The target is a DUF4878 domain-containing protein from Parabacteroides, or possibly one domain of it.

Target sequence: MKLTKQTFVFSLLILLLASCSGNNNTPEAVALSFTKDIYTANFDKTKKVCTEEAKKVMDMFPAMMETYIPIMKKSNPKIEIKKCDIDESGTEATVTLNVINGLNMMKGKINTDPDPQTATVYLQKEEDKWLVSRFK

Starting binder, a 92-residue minibinder: SKLAKFIKSIIEDLTDFAQKYLDDSIKEFLFDILDDIADFLEKFDDDDDDDFDDDERYALKFLANIIKVLKKKNPEVAKEILKLLKKYLKKQ

Modelled complex:
């Protein structure tokens, strides 16, 4: 049964390749990408990973941020996962992130405080994909 | 302080506007932002001085941008709120 052993090895290799490309399939990866896009003013890219409700917010958010877009596009923020909590059903997640050198909306300039800003992203699992449902 | 009371009244008017005219997802997002603005501005409770520093002015400009976006939903209410806020911004 040499063919069976080779088929098993190919199946394992295919599974490993799928696992290596799973960055869009975790709440951490989605939240990190979303937060980076928010803080660099790539707002059109954020809609692709939002629930329908969150897309309504993203339709409004660029106009709210209009004054800050030039500063945001010139910034080089670093986004770090601080915490990820997934509920018992595995269908909702909350990701907390540190934002380093990102815009402070209250001050209208890049944050220079010693402590990084905190971002929070709420996600729902829809059809085996993690989507942003709310953020703050 | 006089400034803190004025800003709180603006935020209350915006909260009432959001409850009446916006769907739940936009409303929830705006409440989070308005709470953050209110918390930030509460720290300026030190005297009767009417002048704003640069940080206060940027927070108020952000609030004005929110009101401009809401103007499409109800121009009469949004215009009145924005008019009051612009009055304070022009004092500088």
């Amino acid at each position: 049964m040499k063919l069976t052993k080779q088929t098993f090895v190919f199946s394992l290799l295919i599974l490993l390749l799928a696992s290596c490309s799973g960055n869009n399939n975790t709440p951490e990866a989605v939240a990190l990408s979303f937060t980076k896009d928010i803080y660099t003013a790539n707002f059109d890219k954020t809609k692709k990973v939002c629930t329908e409700e969150a897309k309504k917010v993203m339709d409004m958010f660029p106009a709210m941020m209009e004054t800050y877009i030039p500063i945001m596009k010139k910034s080089n923020p670093k986004i770090e996962i601080k915490k990820c909590d997934i509920d018992e059903s595995g269908t909702e997640a909350t990701v907390t992130l540190n934002v380093i050198n990102g815009l402070n909306m209250m001050k209208g300039k890049i944050n220079t405080d010693p402590d990084p800003q905190t971002a929070t992203v709420y996600l729902q699992k829809e059809e085996d994909k993690w989507l942003v449902s709310r953020f703050k | 302080s006089k400034l803190a009371k004025f800003i709180k009244s603006i935020i209350e008017d915006l909260t009432d506007f959001a409850q009446k005219y916006l769907d739940d997802s936009i409303k929830e997002f705006l409440f989070d932002i308005l709470d953050d603005i209110a918390d930030f501005l509460e720290k300026f409770d030190d005297d009767d001085d009417d002048d704003f520093d640069d940080d206060e002015r940027y927070a108020l400009k952000f609030l004005a941008n929110i009101i401009k976006v809401l103007k499409k939903k109800n121009p009469e209410v949004a215009k009145e709120i924005l008019k009051l806020l612009k009055k304070y911004l022009k004092k500088q």

The site centers on a helical, largely hydrophobic stretch of the target that includes Val57, Met60, Phe61, Met64 and Tyr68, with Glu53 and Lys56 at one end. A loop adds Met105, Met106 and Lys107, and a strand adds Arg134, Phe135 and Lys136. The binder meets this surface mainly with its second and third helices.

All structures and binding outcomes here are computed, not measured. Each variant is compared with the baseline, the best design up to that point, and every mutation is in the binder.

## Variant 1: D23N, D32W, V69W

Together, D23N, D32W and V69W are predicted to be damaging. In the starting binder, loop residue Asp23 forms a salt bridge with target Lys56, and Asp32 in helix 2 forms one with Arg134. Val69 in helix 3 rests against target Met60, Ala63 and Met64. The variant cannot be placed reliably on the target. Lost charge pairs or added bulk could be responsible, but the effects cannot be separated.

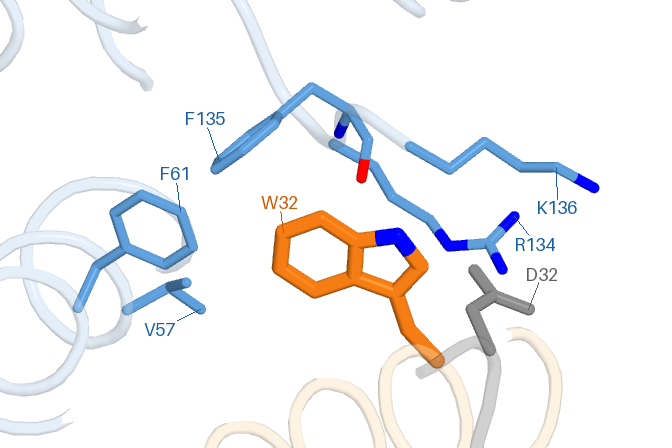
D32W near target Arg134, Phe135 and Lys136, with the old side chain in gray, the new one in orange and target residues in blue. Throughout, dashed lines are the polar contacts of just the one model drawn; a bond that most other predictions lack is treated as absent in the text.

## Variant 2: I26Q

With I26Q, computed binding goes up. Ile26, in helix 2, lies against target Lys56 and Met60. Glutamine keeps both contacts and adds a hydrogen bond to the Lys56 backbone, so its polar tip probably suits this margin of the hydrophobic patch. Elsewhere, binder Ile33 reaches target Met64, while Glu28 loses its packing against target Arg134 and Asp32 loses its salt bridge there. I26Q enters the baseline.

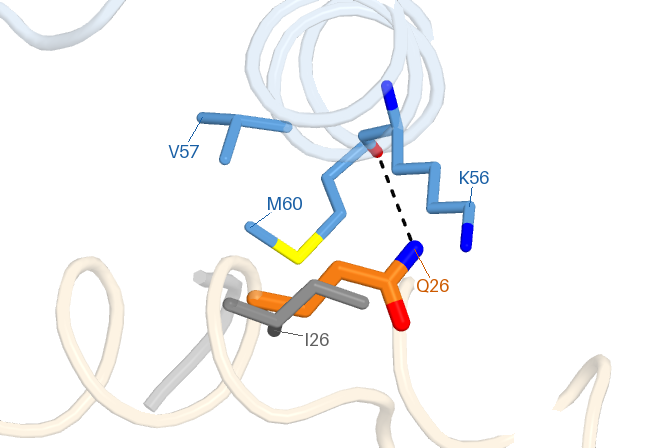
I26Q beside target Lys56, Val57 and Met60.

## Variant 3: D23R, D36S, K68I

The combination of D23R, D36S and K68I gives a large predicted loss. In the baseline, binder Asp23 pairs with target Lys56, Asp36 grazes target Met106, and Lys68 in helix 3 pairs with target Glu66. No dependable complex emerges for the variant. Both charge pairs become impossible, and arginine would bring a positive charge toward Lys56, though no single mutation can be blamed.

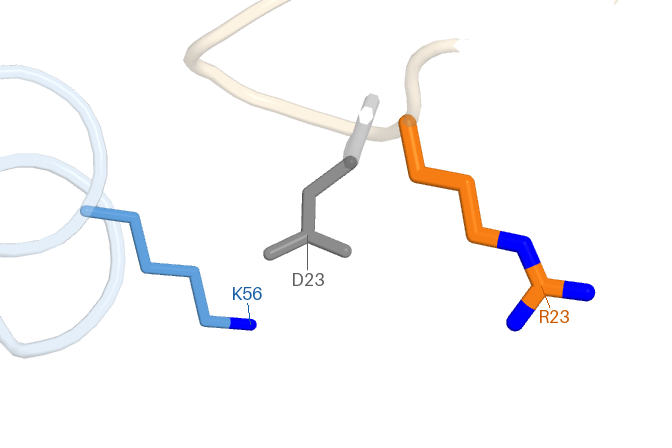
D23R next to target Lys56.

## Variant 4: F29L

F29L is strongly disfavored by the calculation. Phe29 projects from helix 2 into a hydrophobic cluster of target Val57, Met60, Phe61, Met64 and Phe135. With leucine, the binder's position becomes uncertain. Hydrophobicity alone seems insufficient: a broad, flat ring probably fills this space better than a smaller, branched side chain.

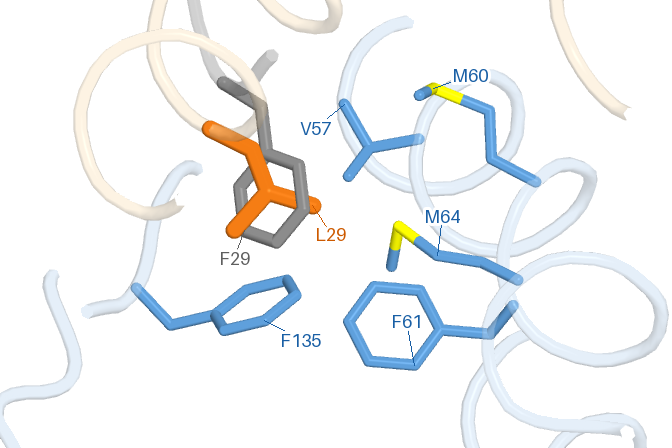
F29L among target Val57, Met60, Phe61, Met64 and Phe135.

## Variant 5: S25K

Computed binding goes down with S25K. Ser25, in helix 2, sits against target Glu53 and hydrogen-bonds to its backbone. A lysine might look like a natural partner for that glutamate, yet the model finds no convincing arrangement. The short hydroxyl may be what fits this close approach to the main chain.

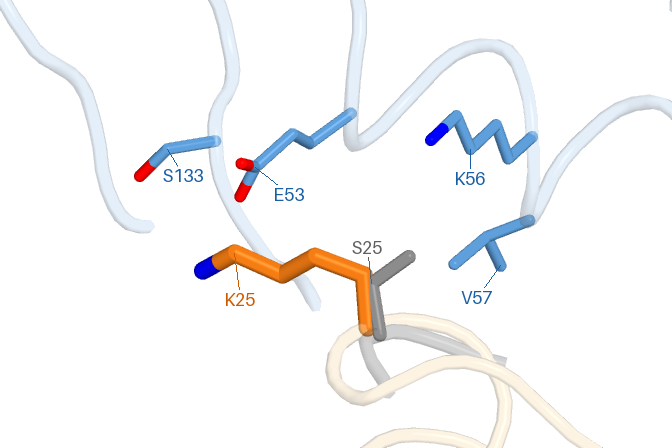
S25K with target Glu53, Lys56, Val57 and Ser133.

## Variant 6: V69A

V69A brings a large predicted gain. Val69 touches target Met60, Ala63 and Met64, and alanine keeps only Ala63 and Met64. Binder Ile33 and Phe62 also lose contact with target Met64, and Asn65 loses its hydrogen bond to that residue's backbone. A thinner set of contacts does not explain the gain. Possibly alanine relieves crowding between the helices, and it is also a better helix former than valine. The baseline now carries I26Q and V69A.

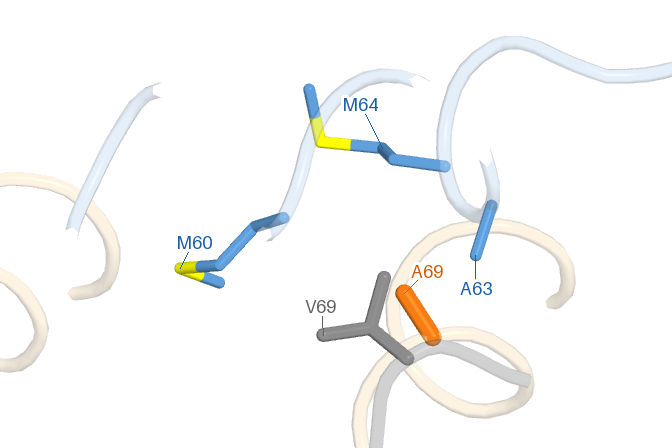
V69A facing target Met60, Ala63 and Met64.

## Variant 7: D32M, Y58V, F62W

Making D32M, Y58V and F62W at once yields a predicted loss. Binder Asp32 only brushes target Arg134 at this stage, and methionine lies against Lys136 instead. In helix 3, Val58 keeps the contact that Tyr58 makes with target Lys107. Phe62 meets target Tyr68, Met105 and Met106, while tryptophan exchanges Met106 for Met64 and Met65. These shifts single out no culprit.

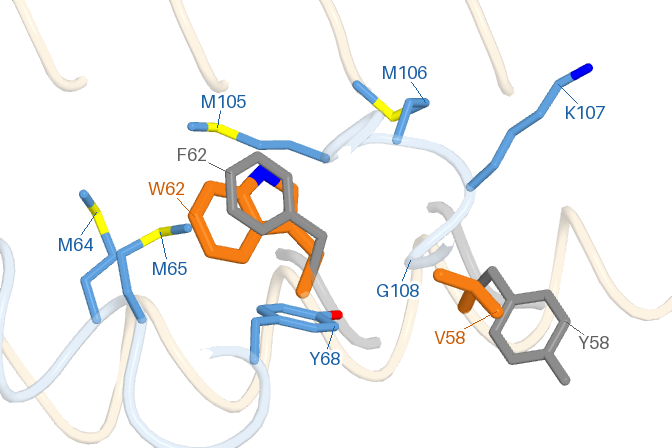
F62W and Y58V with target Met64, Met65, Tyr68, Met105, Met106 and Lys107.

## Variant 8: F62M

F62M is predicted to be severely damaging. Binder Phe62 spans the target's helical Tyr68 and its loop residues Met105 and Met106. The methionine variant has no well-defined binding mode. Aromatic rings interact well with methionine sulfur and with other rings, which a flexible chain may be unable to reproduce here.

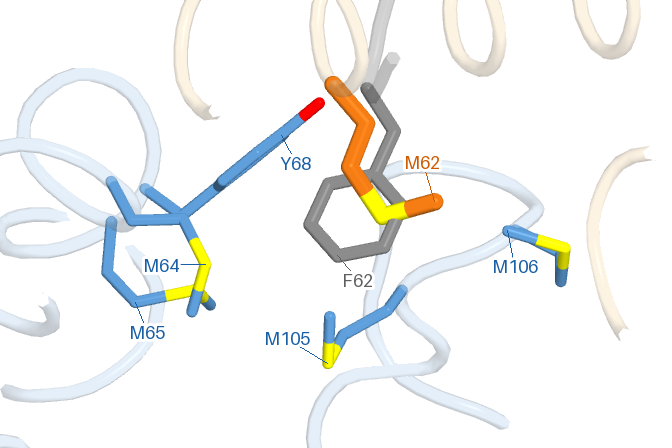
F62M amid target Met64, Met65, Tyr68, Met105 and Met106.

## Variant 9: F40W

Computed binding falls sharply with F40W. Phe40, in helix 2, leans on target Met106, whereas tryptophan makes only glancing contact. Despite its greater surface, the fused ring apparently cannot sit against this loop as the single ring does.

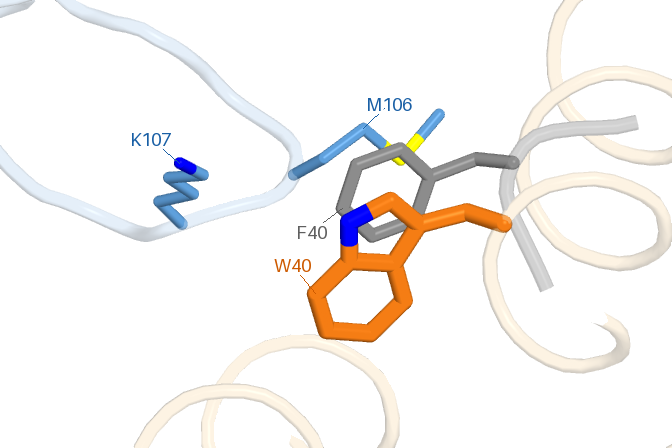
F40W beside target Met106 and Lys107.

## Variant 10: I37M

For I37M, the predicted loss is large. Both isoleucine and methionine at this helix 2 position contact target Met106, and the only change seen is that binder Ser25 loses its hydrogen bond to the target's Glu53 backbone. That says little about the size of the loss, although the stiffer isoleucine may hold the helix in place better.

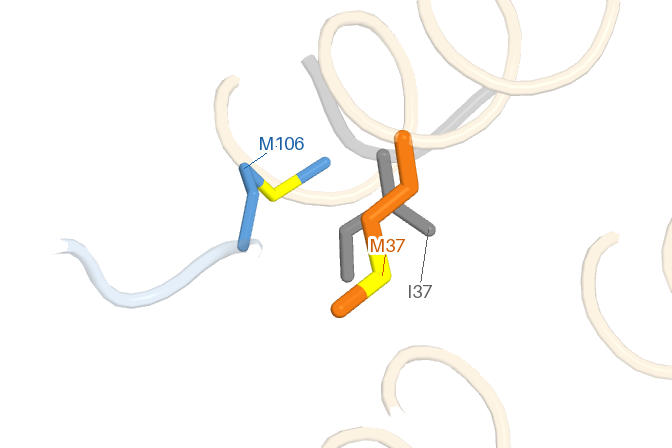
I37M against target Met106.

## Variant 11: D23T

The calculation strongly disfavors D23T. Binder Asp23 lies against target Lys56 and forms a salt bridge with it, while neutral threonine only skims Glu53 and Lys56. The hydrogen bond from binder Ser25 to the Glu53 backbone also disappears, although Ile33 regains contact with target Met64. This single mutation suggests that the carboxylate secures this end of the interface.

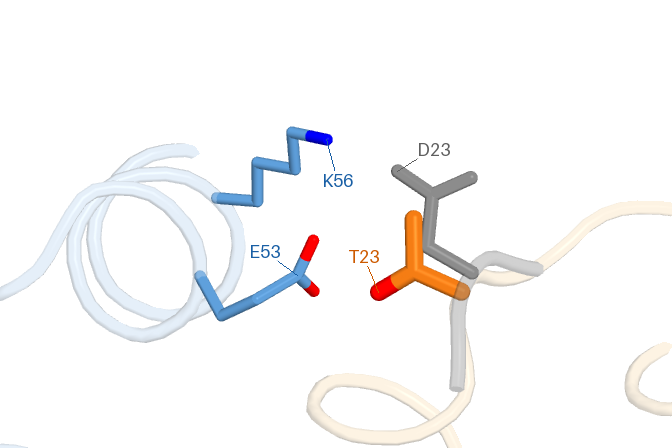
D23T near target Glu53 and Lys56.

## Variant 12: S25A, F62W, K72P

With S25A, F62W and K72P, computed binding drops steeply. Binder Ala25 still touches target Glu53 but lacks the hydroxyl for the backbone hydrogen bond. Trp62 again gains target Met64 and Met65 and gives up Met106. Neither Lys72 nor Pro72 makes lasting contact with the target, but proline could distort helix 3. Any of these mutations might contribute.

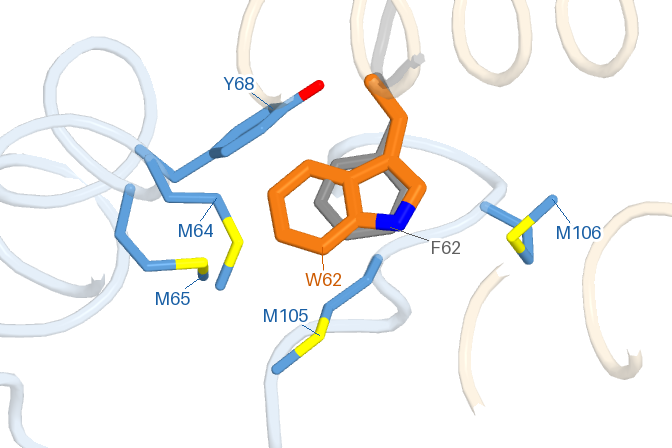
F62W with target Met64, Met65, Tyr68, Met105 and Met106.

## Variant 13: F62W

On its own, F62W produces a large predicted loss. Tryptophan keeps the phenylalanine's contacts with target Tyr68, Met105 and Met106 and adds Met64 and Met65. The contacts therefore do not account for the result: in this baseline, reaching more of the target does not improve the prediction.

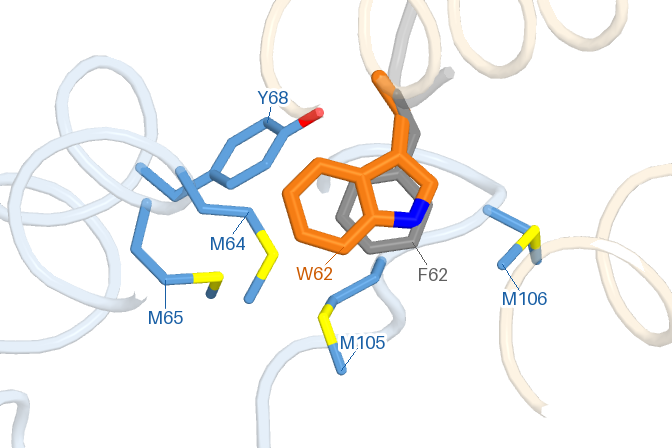
F62W surrounded by target Met64, Met65, Tyr68, Met105 and Met106.

## Variant 14: D23S, S25Q, F40L

D23S, S25Q and F40L are jointly predicted to be very damaging. Binder Ser23 loses the salt bridge to target Lys56 and makes only faint contact there and at Glu53. Gln25 stays against target Glu53 but moves its hydrogen bond to the Ser133 backbone. Leu40 no longer holds target Met106, while binder Phe62 picks up Met64. The lost charge pair echoes D23T, but the damage cannot be apportioned.

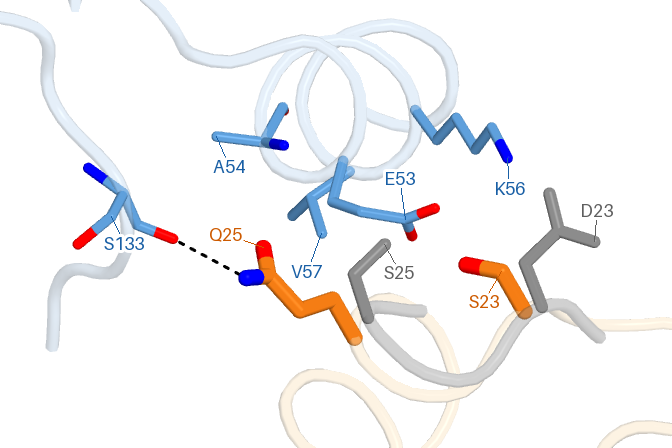
S25Q and D23S near target Glu53, Lys56, Val57 and Ser133.

## Variant 15: I66Y, A69I, L70F

The set I66Y, A69I and L70F is heavily disfavored by the calculation. In the baseline's helix 3, Ile66 contacts target Met64, Ala69 meets Ala63 and Met64, and Leu70 lightly touches Met60. All three side chains grow, and the model cannot settle the binder on the target. Crowding is a reasonable inference, consistent with V69A, though no mutation is isolated.

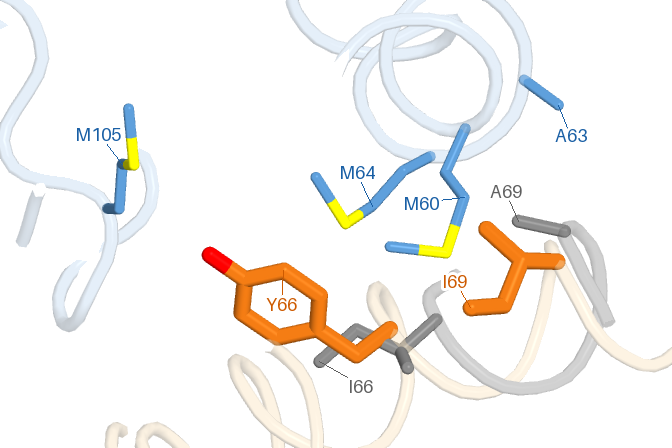
A69I and I66Y with target Met60, Ala63, Met64 and Met105.

## Variant 16: N65Q

N65Q sends computed binding far down. Asn65, in helix 3, hydrogen-bonds to target Thr67. Glutamine keeps that bond and also rests against the threonine, so the contacts offer no clear explanation. The extra methylene may make the same bond more costly to form.

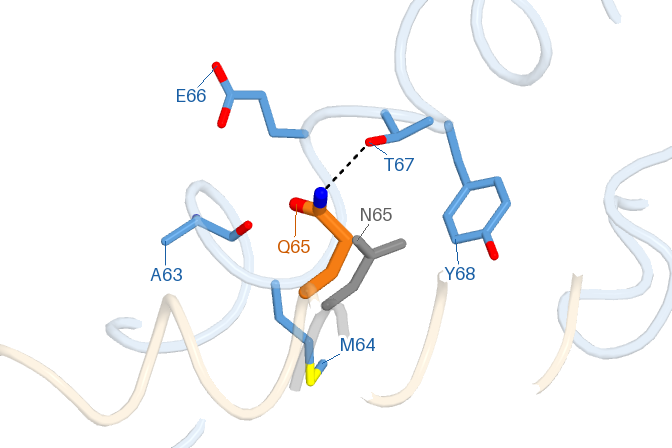
N65Q beside target Met64, Glu66, Thr67 and Tyr68.

## Variant 17: F29M

A large predicted loss follows F29M. In this baseline, binder Phe29 nestles among target Val57, Phe61, Met64 and Phe135, and with methionine no trustworthy placement is found. Since leucine fares similarly, the likely requirement is the ring itself, with two target phenylalanines as neighbors.

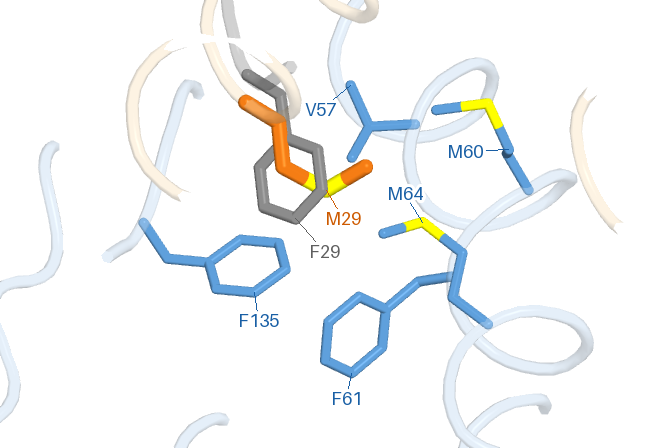
F29M among target Val57, Met60, Phe61, Met64 and Phe135.

## Variant 18: F40Y, F62W, K73Y

Together, F40Y, F62W and K73Y are predicted to be advantageous. Binder Tyr40 preserves the contact with target Met106, and Trp62 meets target Met64, Met65, Tyr68 and Met105, letting go of Met106. Lys73 in helix 3 has no persistent target contact, whereas Tyr73 reaches Met60.

That new ring against a methionine is a plausible source of the gain, but neither tyrosine is tested alone. Because F62W is disfavored by itself, it either depends on its new partners or carries a cost that they outweigh. All three mutations join the baseline.

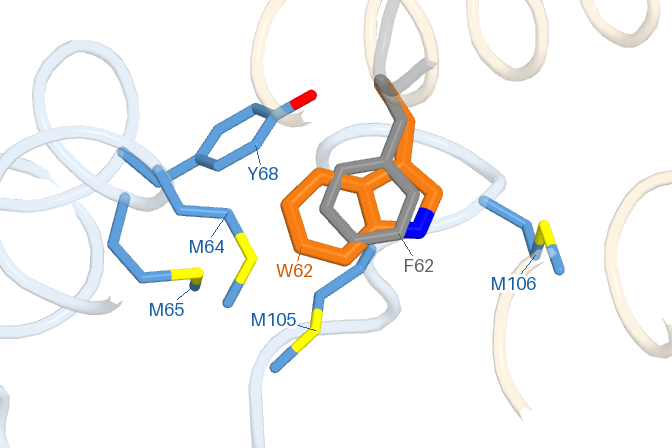
F62W alongside target Met64, Met65, Tyr68, Met105 and Met106.

## The resulting design

Variant 18 is the best design overall, carrying I26Q, F40Y, F62W, V69A and K73Y. Its predicted binding is far better than that of the starting design, and its interface is modelled with confidence. Binder Glu28 and Asp32 both form salt bridges with target Arg134, as they do at the start.

Final sequence: SKLAKFIKSIIEDLTDFAQKYLDDSQKEFLFDILDDIADYLEKFDDDDDDDFDDDERYALKWLANIIKALKKYNPEVAKEILKLLKKYLKKQ

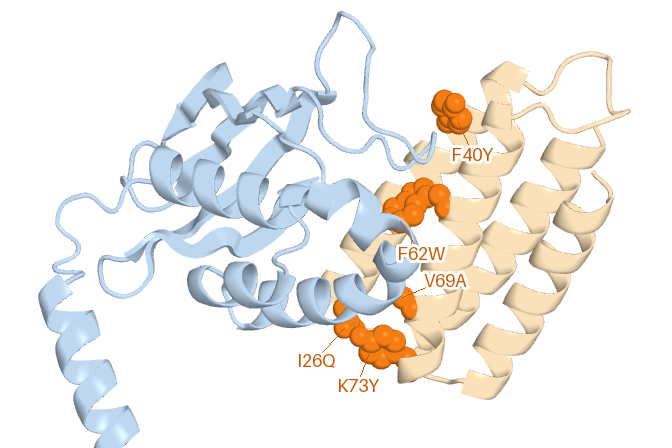
The final complex, with the target in pale blue, the binder in pale orange and side chains that differ from the start as orange spheres.

## What this target wants

The predictions favor aromatic rings against the target's methionine-rich surface. Binder position 29 needs phenylalanine, rather than leucine or methionine, for the cluster of target Val57, Phe61, Met64 and Phe135. Position 62 also favors a ring near target Tyr68 and Met105, with tryptophan favored only in combination with Tyr40 and Tyr73, the latter covering target Met60. Against target Met106, the calculations favor isoleucine over methionine at binder position 37, and phenylalanine or tyrosine at 40, where tryptophan is best avoided.

Where binder helix 3 passes target Ala63 and Met64, they favor a small residue, alanine, at 69. At the polar margins, the preferred binder residues are Asp23 for target Lys56, Ser25 for the Glu53 backbone, Gln26 for the Lys56 backbone and Asn65 for Thr67. The predictions argue against removing the charge at 23, lengthening the side chains at 25 or 65, and enlarging 66, 69 and 70 together.